# Mutants of a minibinder against the septum protein MinC

The target is the septum site-determining protein MinC from Bacillota, whose relatives help bacteria place their division septum. The binder is an 86-residue minibinder.

Target, MinC: MLSANEGETSAGISQGAIPSGTRAQPGKDNHTFLVCRTVRSGQVIKYPGNVVVMGDVHPGGEVVATGHVIIMGTLKGVVHAGAEGNEKAVVLAFHLQPTQLRIAGYIGRAPDDGDNTGTGGPEMARVQDDTVVIEKYQPGNEKRWLTQS

Starting binder: MELEELRRDGDSFLLVVRSKGGRKMVFRGRFNPNDDILNLTVAILFRDENDREVVALEIELTSPASEREFRRFAREFVRRARRLAQ

A model of the two together, with the target as the first chain:
Amino acid sequence: MLSANEGETSAGISQGAIPSGTRAQPGKDNHTFLVCRTVRSGQVIKYPGNVVVMGDVHPGGEVVATGHVIIMGTLKGVVHAGAEGNEKAVVLAFHLQPTQLRIAGYIGRAPDDGDNTGTGGPEMARVQDDTVVIEKYQPGNEKRWLTQS
Amino acid sequence: MELEELRRDGDSFLLVVRSKGGRKMVFRGRFNPNDDILNLTVAILFRDENDREVVALEIELTSPASEREFRRFAREFVRRARRLAQ
């Protein structure tokens, strides 16, 4: 919670239940919570909007957002984007190796090739055809990244 | 991933990282002190078969931030981005 922004907000790392139907629309202002540190085991970030983490999410760490989640590092913990049902929410990371990844009501995980060695590229998870799909850049895969399905 | 560009200019910053396959991620921020709003753009680009850069994804984000909070965020942003060069 209190990384480089000690005392920034009392709404820090963990907030109560995400309000439904009673708050300003995240898409209207597209409110985003900036986390300037690694989310470590036992830490939970919960925010009614988008979350950007400038760091990693360790196993046992958790990020829950009603909008997008962007990890400027490696995701190894638990993430839930679009937590109020927004199926257009995405999860971005330099590396997606999550314990669990959920977008809206759909659960997925990183591809089970068991190895992301050498890709080093940004990875995206999104819902396509009622399934969480994790997309890595590979020559010839651009069509899936650019199309709606 | 390799750091291609890192800039911090007053109220703005830019980070460009590139993967082995030529795909790059662009993080751009612009702080508006009149409204205490930090605007962020995150984009992913790749080169198509004709060697043209094409935007694969672009996300626009806003974060309420005081000037003090922006300066702290920008400082941490630069620090983490420089680790990509090491």

On the target, the site is mostly greasy. Met54, Met72, Leu92, Phe94 and Pro122 form its centre, Leu34 and Cys36 lie to one side, and Tyr137, Trp145 and Leu146 to another. The binder covers it with a β-sheet and a helix. In strand 5, Thr62 pairs backbone to backbone with the target's Asn30 and Thr32, while Phe73 and Phe77 of the helix pack around Met54.

Both the complexes and the binding outcomes described here were computed, not measured. Each mutant was built on the best design so far, and its substitutions were kept only if predicted binding improved.

## 1. Ala56His and Ser63Ala

Both substitutions fell in strand 5. Ala56 packed on the target's Trp145. Ser63 packed on Thr32 and Leu34, and its side chain hydrogen-bonded to the backbone of Thr32. The modeled complex suggests that the pair, versus the best design so far, greatly loosens binding to the target. The binder could no longer be placed with confidence, so there are no new contacts to read. Histidine is much bulkier than alanine, which may have mattered at Trp145, but the two changes were not separated. Ala56 and Ser63 stayed.

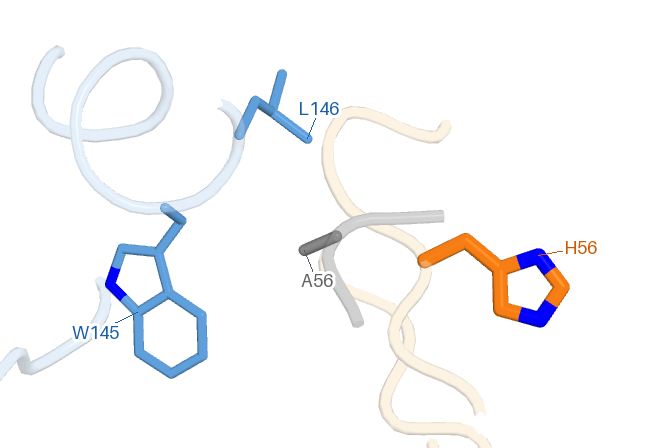
Ala56His beside Trp145 and Leu146 of the target (blue), with the old side chain in gray and the new one in orange, laid onto the earlier design's pose. Only one of the repeated predictions is pictured each time, with dashes for its possible hydrogen bonds; the description keeps to bonds found in a majority of the models.

## 2. Lys20Gln

Lys20 sits in a loop at the rim, where it made only slight contact with the target's Thr119. Following the substitution, the complex with the target is predicted to be about equally stable. Gln20 brushed Gly118 instead. Losing a positive charge probably costs little where the side chain hardly engages the target. Lys20 was retained.

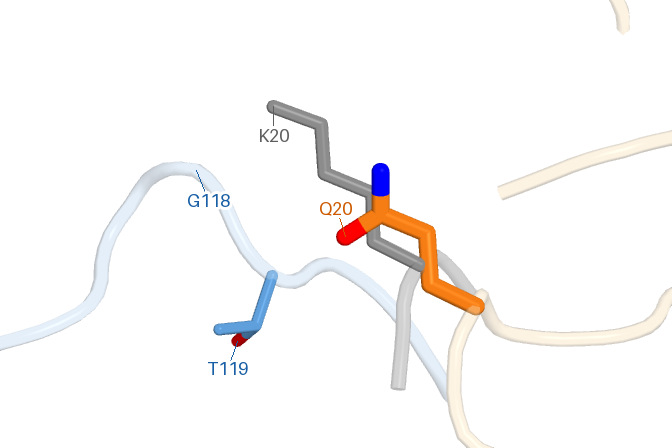
Lys20Gln near Gly118 and Thr119 of the target.

## 3. Ser19Asp, Leu40Val and Phe73Leu

Ser19, in strand 2, lightly touched the target's Thr119, Gly120, Gly121 and Pro122. Leu40, in strand 4, grazed Leu34. Phe73, in the helix, was the most engaged of the three, packing on Leu34, Cys36 and Met54. Once these substitutions are made, the binder is expected to grip the target far more loosely than the best design so far does. No reliable pose emerged. Leucine is smaller than phenylalanine and lacks its ring, so poorer filling around Met54 is a plausible contributor, though not an isolated one. All three original residues remained.

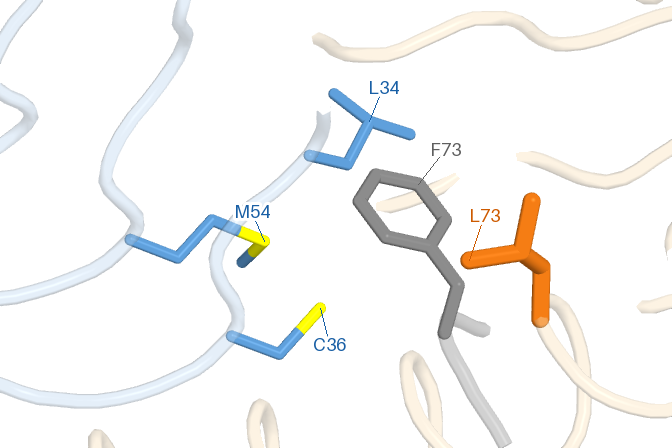
Phe73Leu with Leu34, Cys36 and Met54 of the target.

## 4. Arg23Leu, Val55Ala and Pro64Ile

Arg23, in strand 3, packed on the target's Pro122 and Tyr137. In strand 5, Val55 lightly touched Leu146 and Pro64 lightly touched Thr32. Carrying all three substitutions, the binder is, in relation to the best design so far, predicted to be severely impaired in binding. The model did not settle on a dependable arrangement, and nothing in it shows which change did the damage. The design went forward without them.

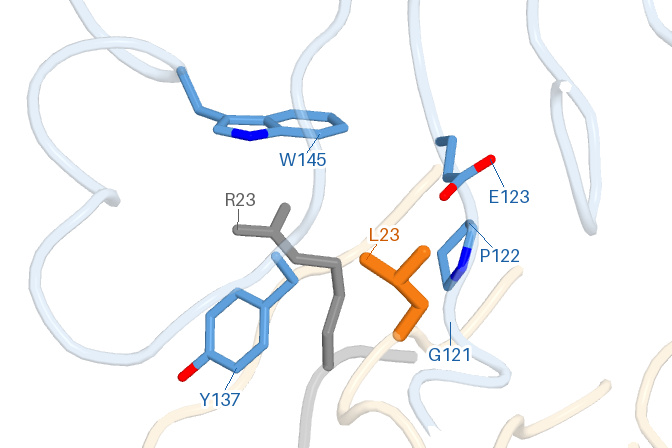
Arg23Leu, laid onto the earlier design's pose, near Pro122, Tyr137 and Trp145 of the target.

## 5. Phe77His

Phe77, in the helix, packed on the target's Met54. For the Phe77His variant, the predicted binding affinity declines sharply. The interface was no longer modeled with confidence. This substitution was alone, so the loss belongs to it. Histidine is smaller and more polar than phenylalanine, which probably suits a methionine-lined surface less well. Phe77 was kept.

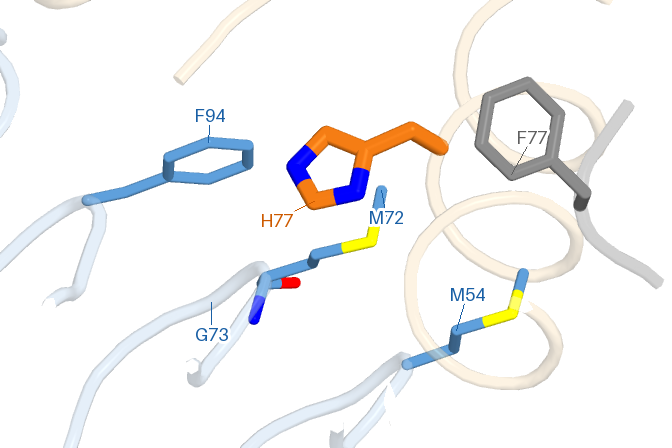
Phe77His, laid onto the earlier design's pose, with Met54, Met72 and Phe94 of the target.

## 6. Leu57Phe

Leu57, in strand 5, packed on the target's Leu92 and Met124. The modeled complex suggests that Leu57Phe, versus the best design so far, leaves binding to the target essentially unchanged. Phe57 kept both contacts and added Val90. The larger ring seems to be tolerated in this hydrophobic pocket, but the extra contact brought no clear predicted gain. Leu57 stayed in place.

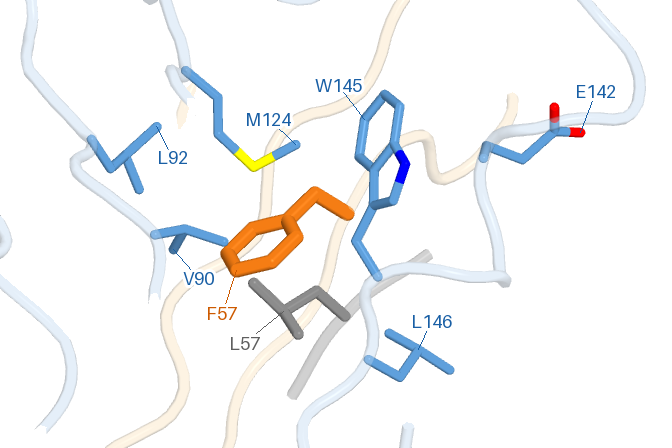
Leu57Phe with Val90, Leu92 and Met124 of the target.

## 7. Thr62Ile

Thr62, in strand 5, paired through its backbone with the target's Asn30 and Thr32, and its side chain hydrogen-bonded to the backbone of Asn30. Following Thr62Ile, the complex with the target is predicted to be far less stable. No trustworthy pose was left to inspect. Isoleucine has no side-chain group that can hydrogen-bond, so loss of the link to Asn30 is a likely part of the cause. Thr62 was retained.

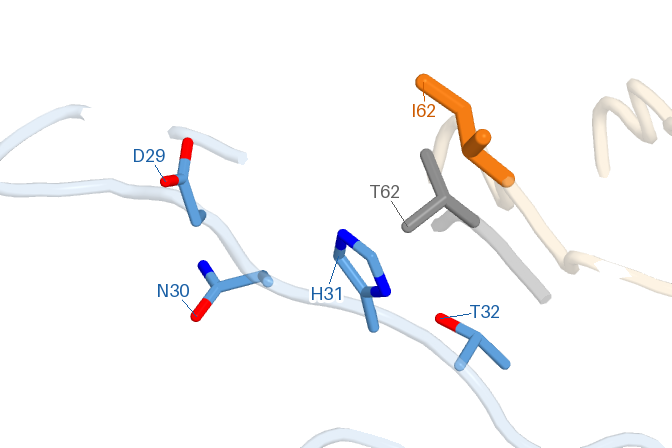
Thr62Ile beside Asn30, His31 and Thr32 of the target.

## 8. Gly21Met, Arg23Phe and Phe73Val

Gly21, in a loop, just reached the target's Tyr137. Arg23 packed on Pro122 and Tyr137, and Phe73 on Leu34, Cys36 and Met54. Once these substitutions are made, the binder is predicted to hold the target much more loosely than the best design so far does. Its placement became uncertain. Valine is much smaller than phenylalanine and may have left space at position 73, but the three effects cannot be separated. None was adopted.

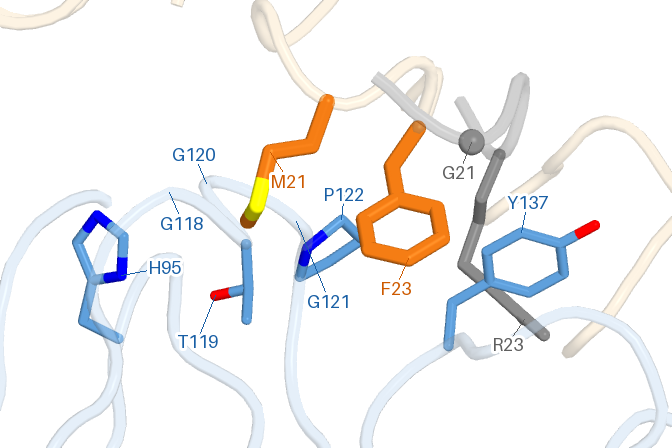
Arg23Phe and Gly21Met, laid onto the earlier design's pose, near Pro122 and Tyr137 of the target.

## 9. Val55Met, Ala56Phe and Ser63Glu

These three lie in strand 5. Val55 touched the target's Leu146 lightly, Ala56 packed on Trp145, and Ser63 packed on Thr32 and Leu34 while its side chain hydrogen-bonded to the backbone of Thr32. Carrying the three substitutions, the binder is, in relation to the best design so far, expected to be badly impaired in binding. Again the model offered no firm pose. Glu63 would put a negative charge beside Leu34, a probable but unproven cost. The strand kept its earlier sequence.

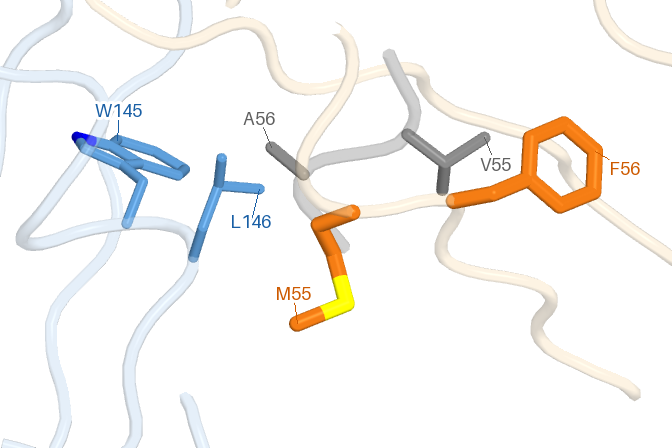
Ala56Phe and Val55Met, laid onto the earlier design's pose, with Trp145 and Leu146 of the target.

## 10. Met1Phe, Arg23Trp and Ile59Ser

Met1, in the N-terminal loop, packed on the target's Phe94, Gly121 and Pro122. Arg23 packed on Pro122 and Tyr137, and Ile59, in strand 5, on His68 and Leu92. For this variant, the predicted binding affinity drops markedly. The binder settled in a different pose. Phe1 moved to Met54 and Met72. Trp23 packed on Ile70, Met72, Leu92 and Pro122, and its side chain hydrogen-bonded to the backbone of Met72. Ser59 hydrogen-bonded to Thr32 and to the backbone of Asn30. The contacts are plentiful, so they do not explain the decline. The mutant was set aside.

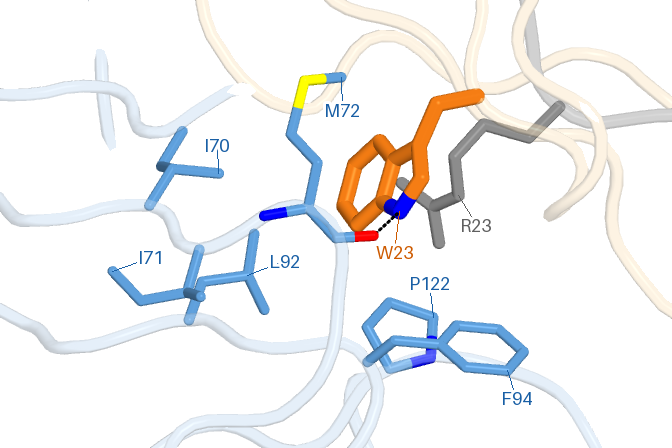
Arg23Trp with Ile70, Met72, Leu92 and Pro122 of the target, the old binder laid onto the new pose.

## 11. Ser63Ala, Arg80Leu and Leu84Phe

Ser63 had the Thr32 and Leu34 contacts already described. In the helix, Arg80 packed on the target's Met54 and Gly55, and Leu84 on Phe94. The modeled complex suggests that these substitutions, versus the best design so far, tighten binding to the target. The pose shifted. Ala63 still packed on Thr32 and Leu34, Leu80 on Met54 and Met72, and Phe84 on Phe94. Arg83 gained a salt bridge with Asp56, while Thr62 lost its backbone pairing with Asn30. An uncharged, hydrophobic Leu80 probably suits the two methionines, though the gain belongs to the trio. All three were carried forward.

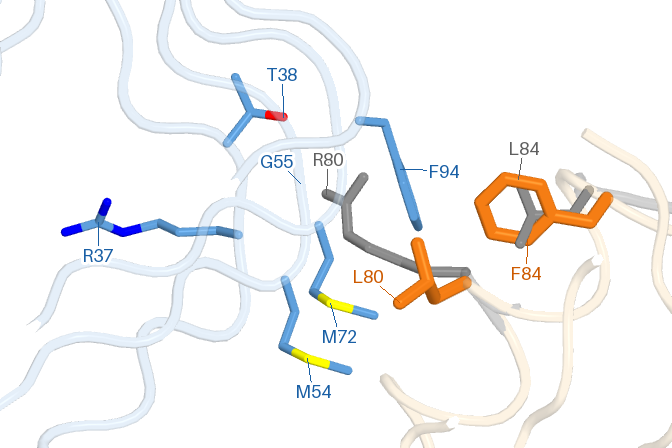
Arg80Leu and Leu84Phe with Met54, Met72 and Phe94 of the target.

## 12. Arg23Val and Leu38Ile

In the updated design, Arg23 packed on the target's Tyr137, and its side chain hydrogen-bonded to that residue's backbone. Leu38, in strand 4, only skimmed Leu34. Following the two substitutions, the complex with the target is predicted to be more stable. Val23 packed on Pro122 and Tyr137, and Ile38 touched Leu34 as lightly as before. Hydrophobic packing by valine may make up for the lost hydrogen bond, but the pair was not separated. Both became part of the best design so far.

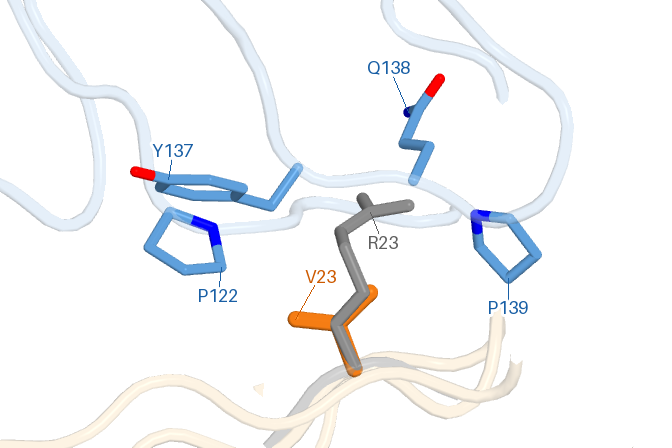
Arg23Val with Pro122, Tyr137 and Gln138 of the target, the old binder laid onto the new pose.

## 13. Ile38Ala, Pro64Gln and Glu76Pro

Ile38 lightly touched the target's Leu34, Pro64 packed on His31, and Glu76, in the helix, packed on Cys36. Once these substitutions are made, the binder is predicted to grip the target far more loosely than the best design so far does. No pose could be relied on. Proline generally disrupts the interior of a helix, so Glu76Pro is a reasonable suspect, but only a suspect. The three were dropped.

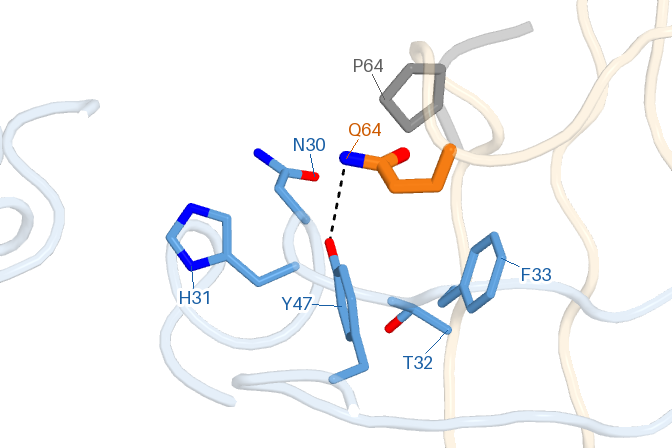
Pro64Gln near Asn30, His31 and Thr32 of the target.

## 14. Met25Leu

Met25, in strand 3, packed on the target's Leu92, Phe94 and Pro122. Carrying Met25Leu, the binder is, in relation to the best design so far, predicted to be improved in binding. With a shift in pose, Leu25 packed on Met72, Phe94 and Pro122, and Phe27 gave up its contact with Phe94. The substitution was alone, so the gain is its own. Leucine keeps the position hydrophobic, but the exchanged contacts do not fully explain the benefit. Leu25 was carried forward.

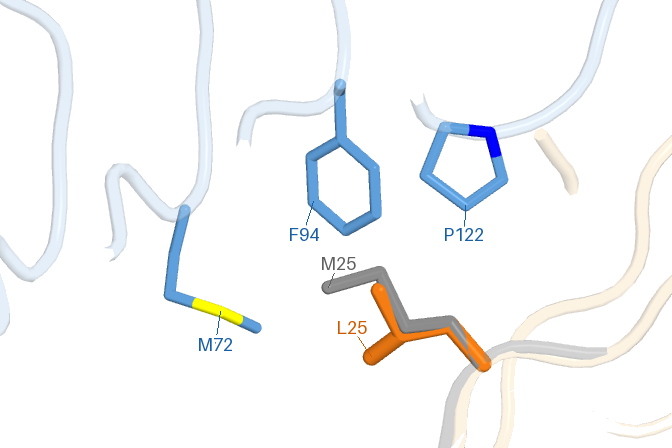
Met25Leu with Met72, Phe94 and Pro122 of the target, the old binder laid onto the new pose.

## 15. Gly10Arg and Ala85Phe

Neither Gly10, in a loop, nor Ala85, near the C-terminus, had a lasting contact with the target. For this variant, the predicted binding affinity falls steeply. Arg10 still made no steady contact, while Phe85 packed on the target's Phe94. In the shifted pose, Met1 and Leu25 both lost Phe94. The bulky new ring may have displaced them, though Gly10Arg came with it. Gly10 and Ala85 were kept.

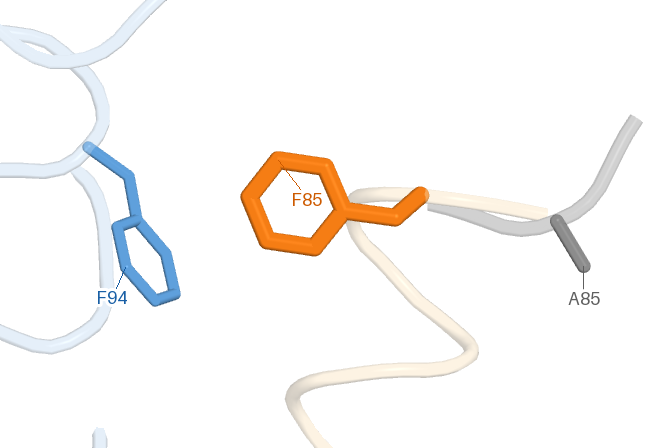
Ala85Phe beside Phe94 of the target, the old binder laid onto the new pose.

## 16. Phe27Ile, Ile38Leu and Ala56His

Phe27, in strand 3, packed on the target's Met72. Ile38 grazed Leu34, and Ala56 now packed on Tyr137. The modeled complex suggests that the three substitutions, versus the best design so far, loosen binding to the target. Ile27 and Leu38 kept their contacts. His56 packed on Trp145 and hydrogen-bonded to Glu135 and Trp145. Meanwhile, Leu57 lost Leu92 and Ile59 lost Ile70. New polar bonds evidently did not offset the other changes in the model. None of the three was retained.

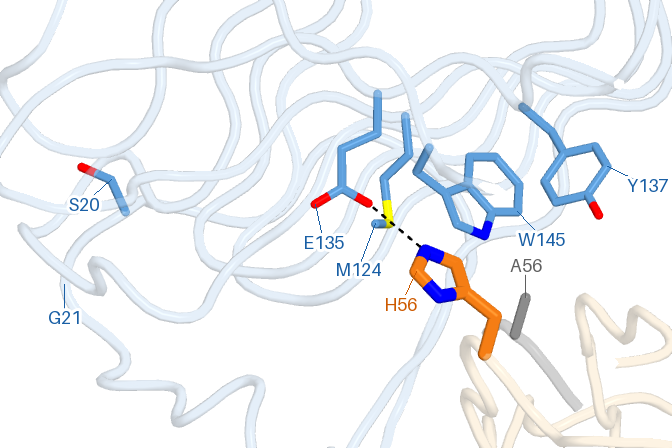
Ala56His with Glu135, Tyr137 and Trp145 of the target.

## 17. Ser12Gly

Ser12, in strand 2, had no steady contact with the target. Following Ser12Gly, the complex with the target is predicted to be less stable. Gly12 made no steady contact either, though the pose shifted. The contacts offer no explanation. Glycine is more flexible than serine, so a less rigid strand is one possibility. Ser12 was kept.

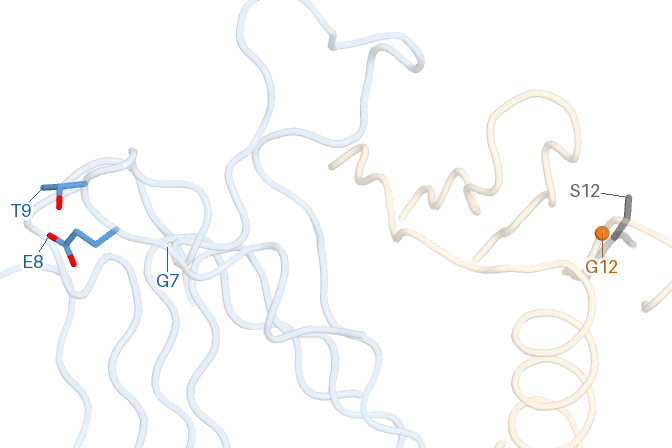
Ser12Gly near Gly7, Glu8 and Thr9 of the target.

## 18. Phe31Tyr and Leu80Arg

Phe31, in strand 3, made no steady contact with the target, whereas Leu80 packed on Met54 and Met72. Once both substitutions are made, the binder is expected to grip the target far more loosely than the best design so far does. Tyr31 remained out of steady contact. The side chain of Arg80 hydrogen-bonded to the backbone of Cys36 and packed on Cys36, Arg37 and Met54, but Met72 was lost. Placing a positive charge near the target's Arg37 is probably unfavorable, though Phe31Tyr may share the blame. Phe31 and Leu80 stayed.

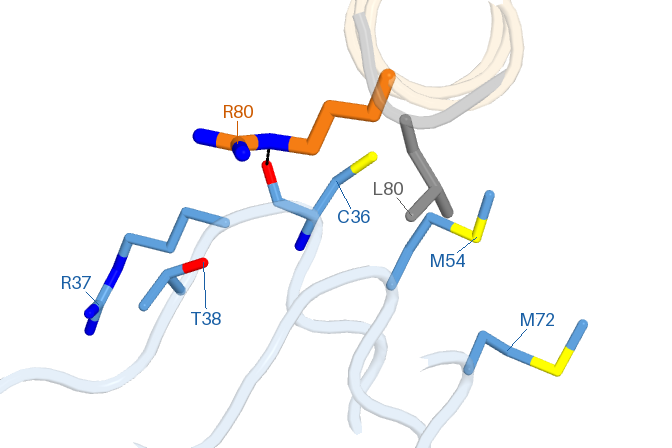
Leu80Arg with Cys36, Arg37, Met54 and Met72 of the target.

## The final design

The best design overall was mutant 14, which carries Arg23Val, Met25Leu, Leu38Ile, Ser63Ala, Arg80Leu and Leu84Phe. It is predicted to bind far better than the starting binder.

Final binder: MELEELRRDGDSFLLVVRSKGGVKLVFRGRFNPNDDIINLTVAILFRDENDREVVALEIELTAPASEREFRRFAREFVRLARRFAQ

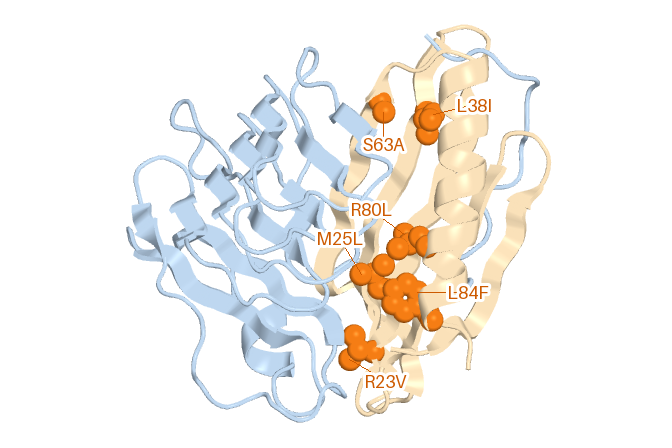
The whole final complex, with the target in pale blue, the binder in pale orange, and the side chains that differ from the start as orange spheres.

## What this target wants from a binder

The predictions favor a hydrophobic surface against Met54, Met72, Phe94 and Pro122. Position 25 gives the clearest gain, with leucine preferred to methionine. In the helix, Phe77 should stay aromatic and nonpolar, since histidine alone was predicted to be very costly. Phe73 is best kept too, although its smaller replacements were tested only in company. Leucine at 80 and phenylalanine at 84 look favorable as part of a successful group, and returning arginine to 80 coincided with a large predicted loss.

At the strand 5 edge, Thr62 should remain. Position 63 accepted alanine in the successful group, whereas glutamate appeared only in a failed one. Alanine is the safer choice at 56, since histidine and phenylalanine came only with losses, always alongside other changes. Position 57 tolerates leucine or phenylalanine.

Position 23 needs more caution. Valine worked alongside Ile38, while leucine, phenylalanine and tryptophan each failed in other combinations, so being hydrophobic is not enough by itself. Rim position 20 matters little in the model. Residues away from the interface still deserve care, because Ser12Gly weakened predicted binding without touching the target. Proline within the helix and added bulk near the C-terminus are also best avoided, though neither was tested alone.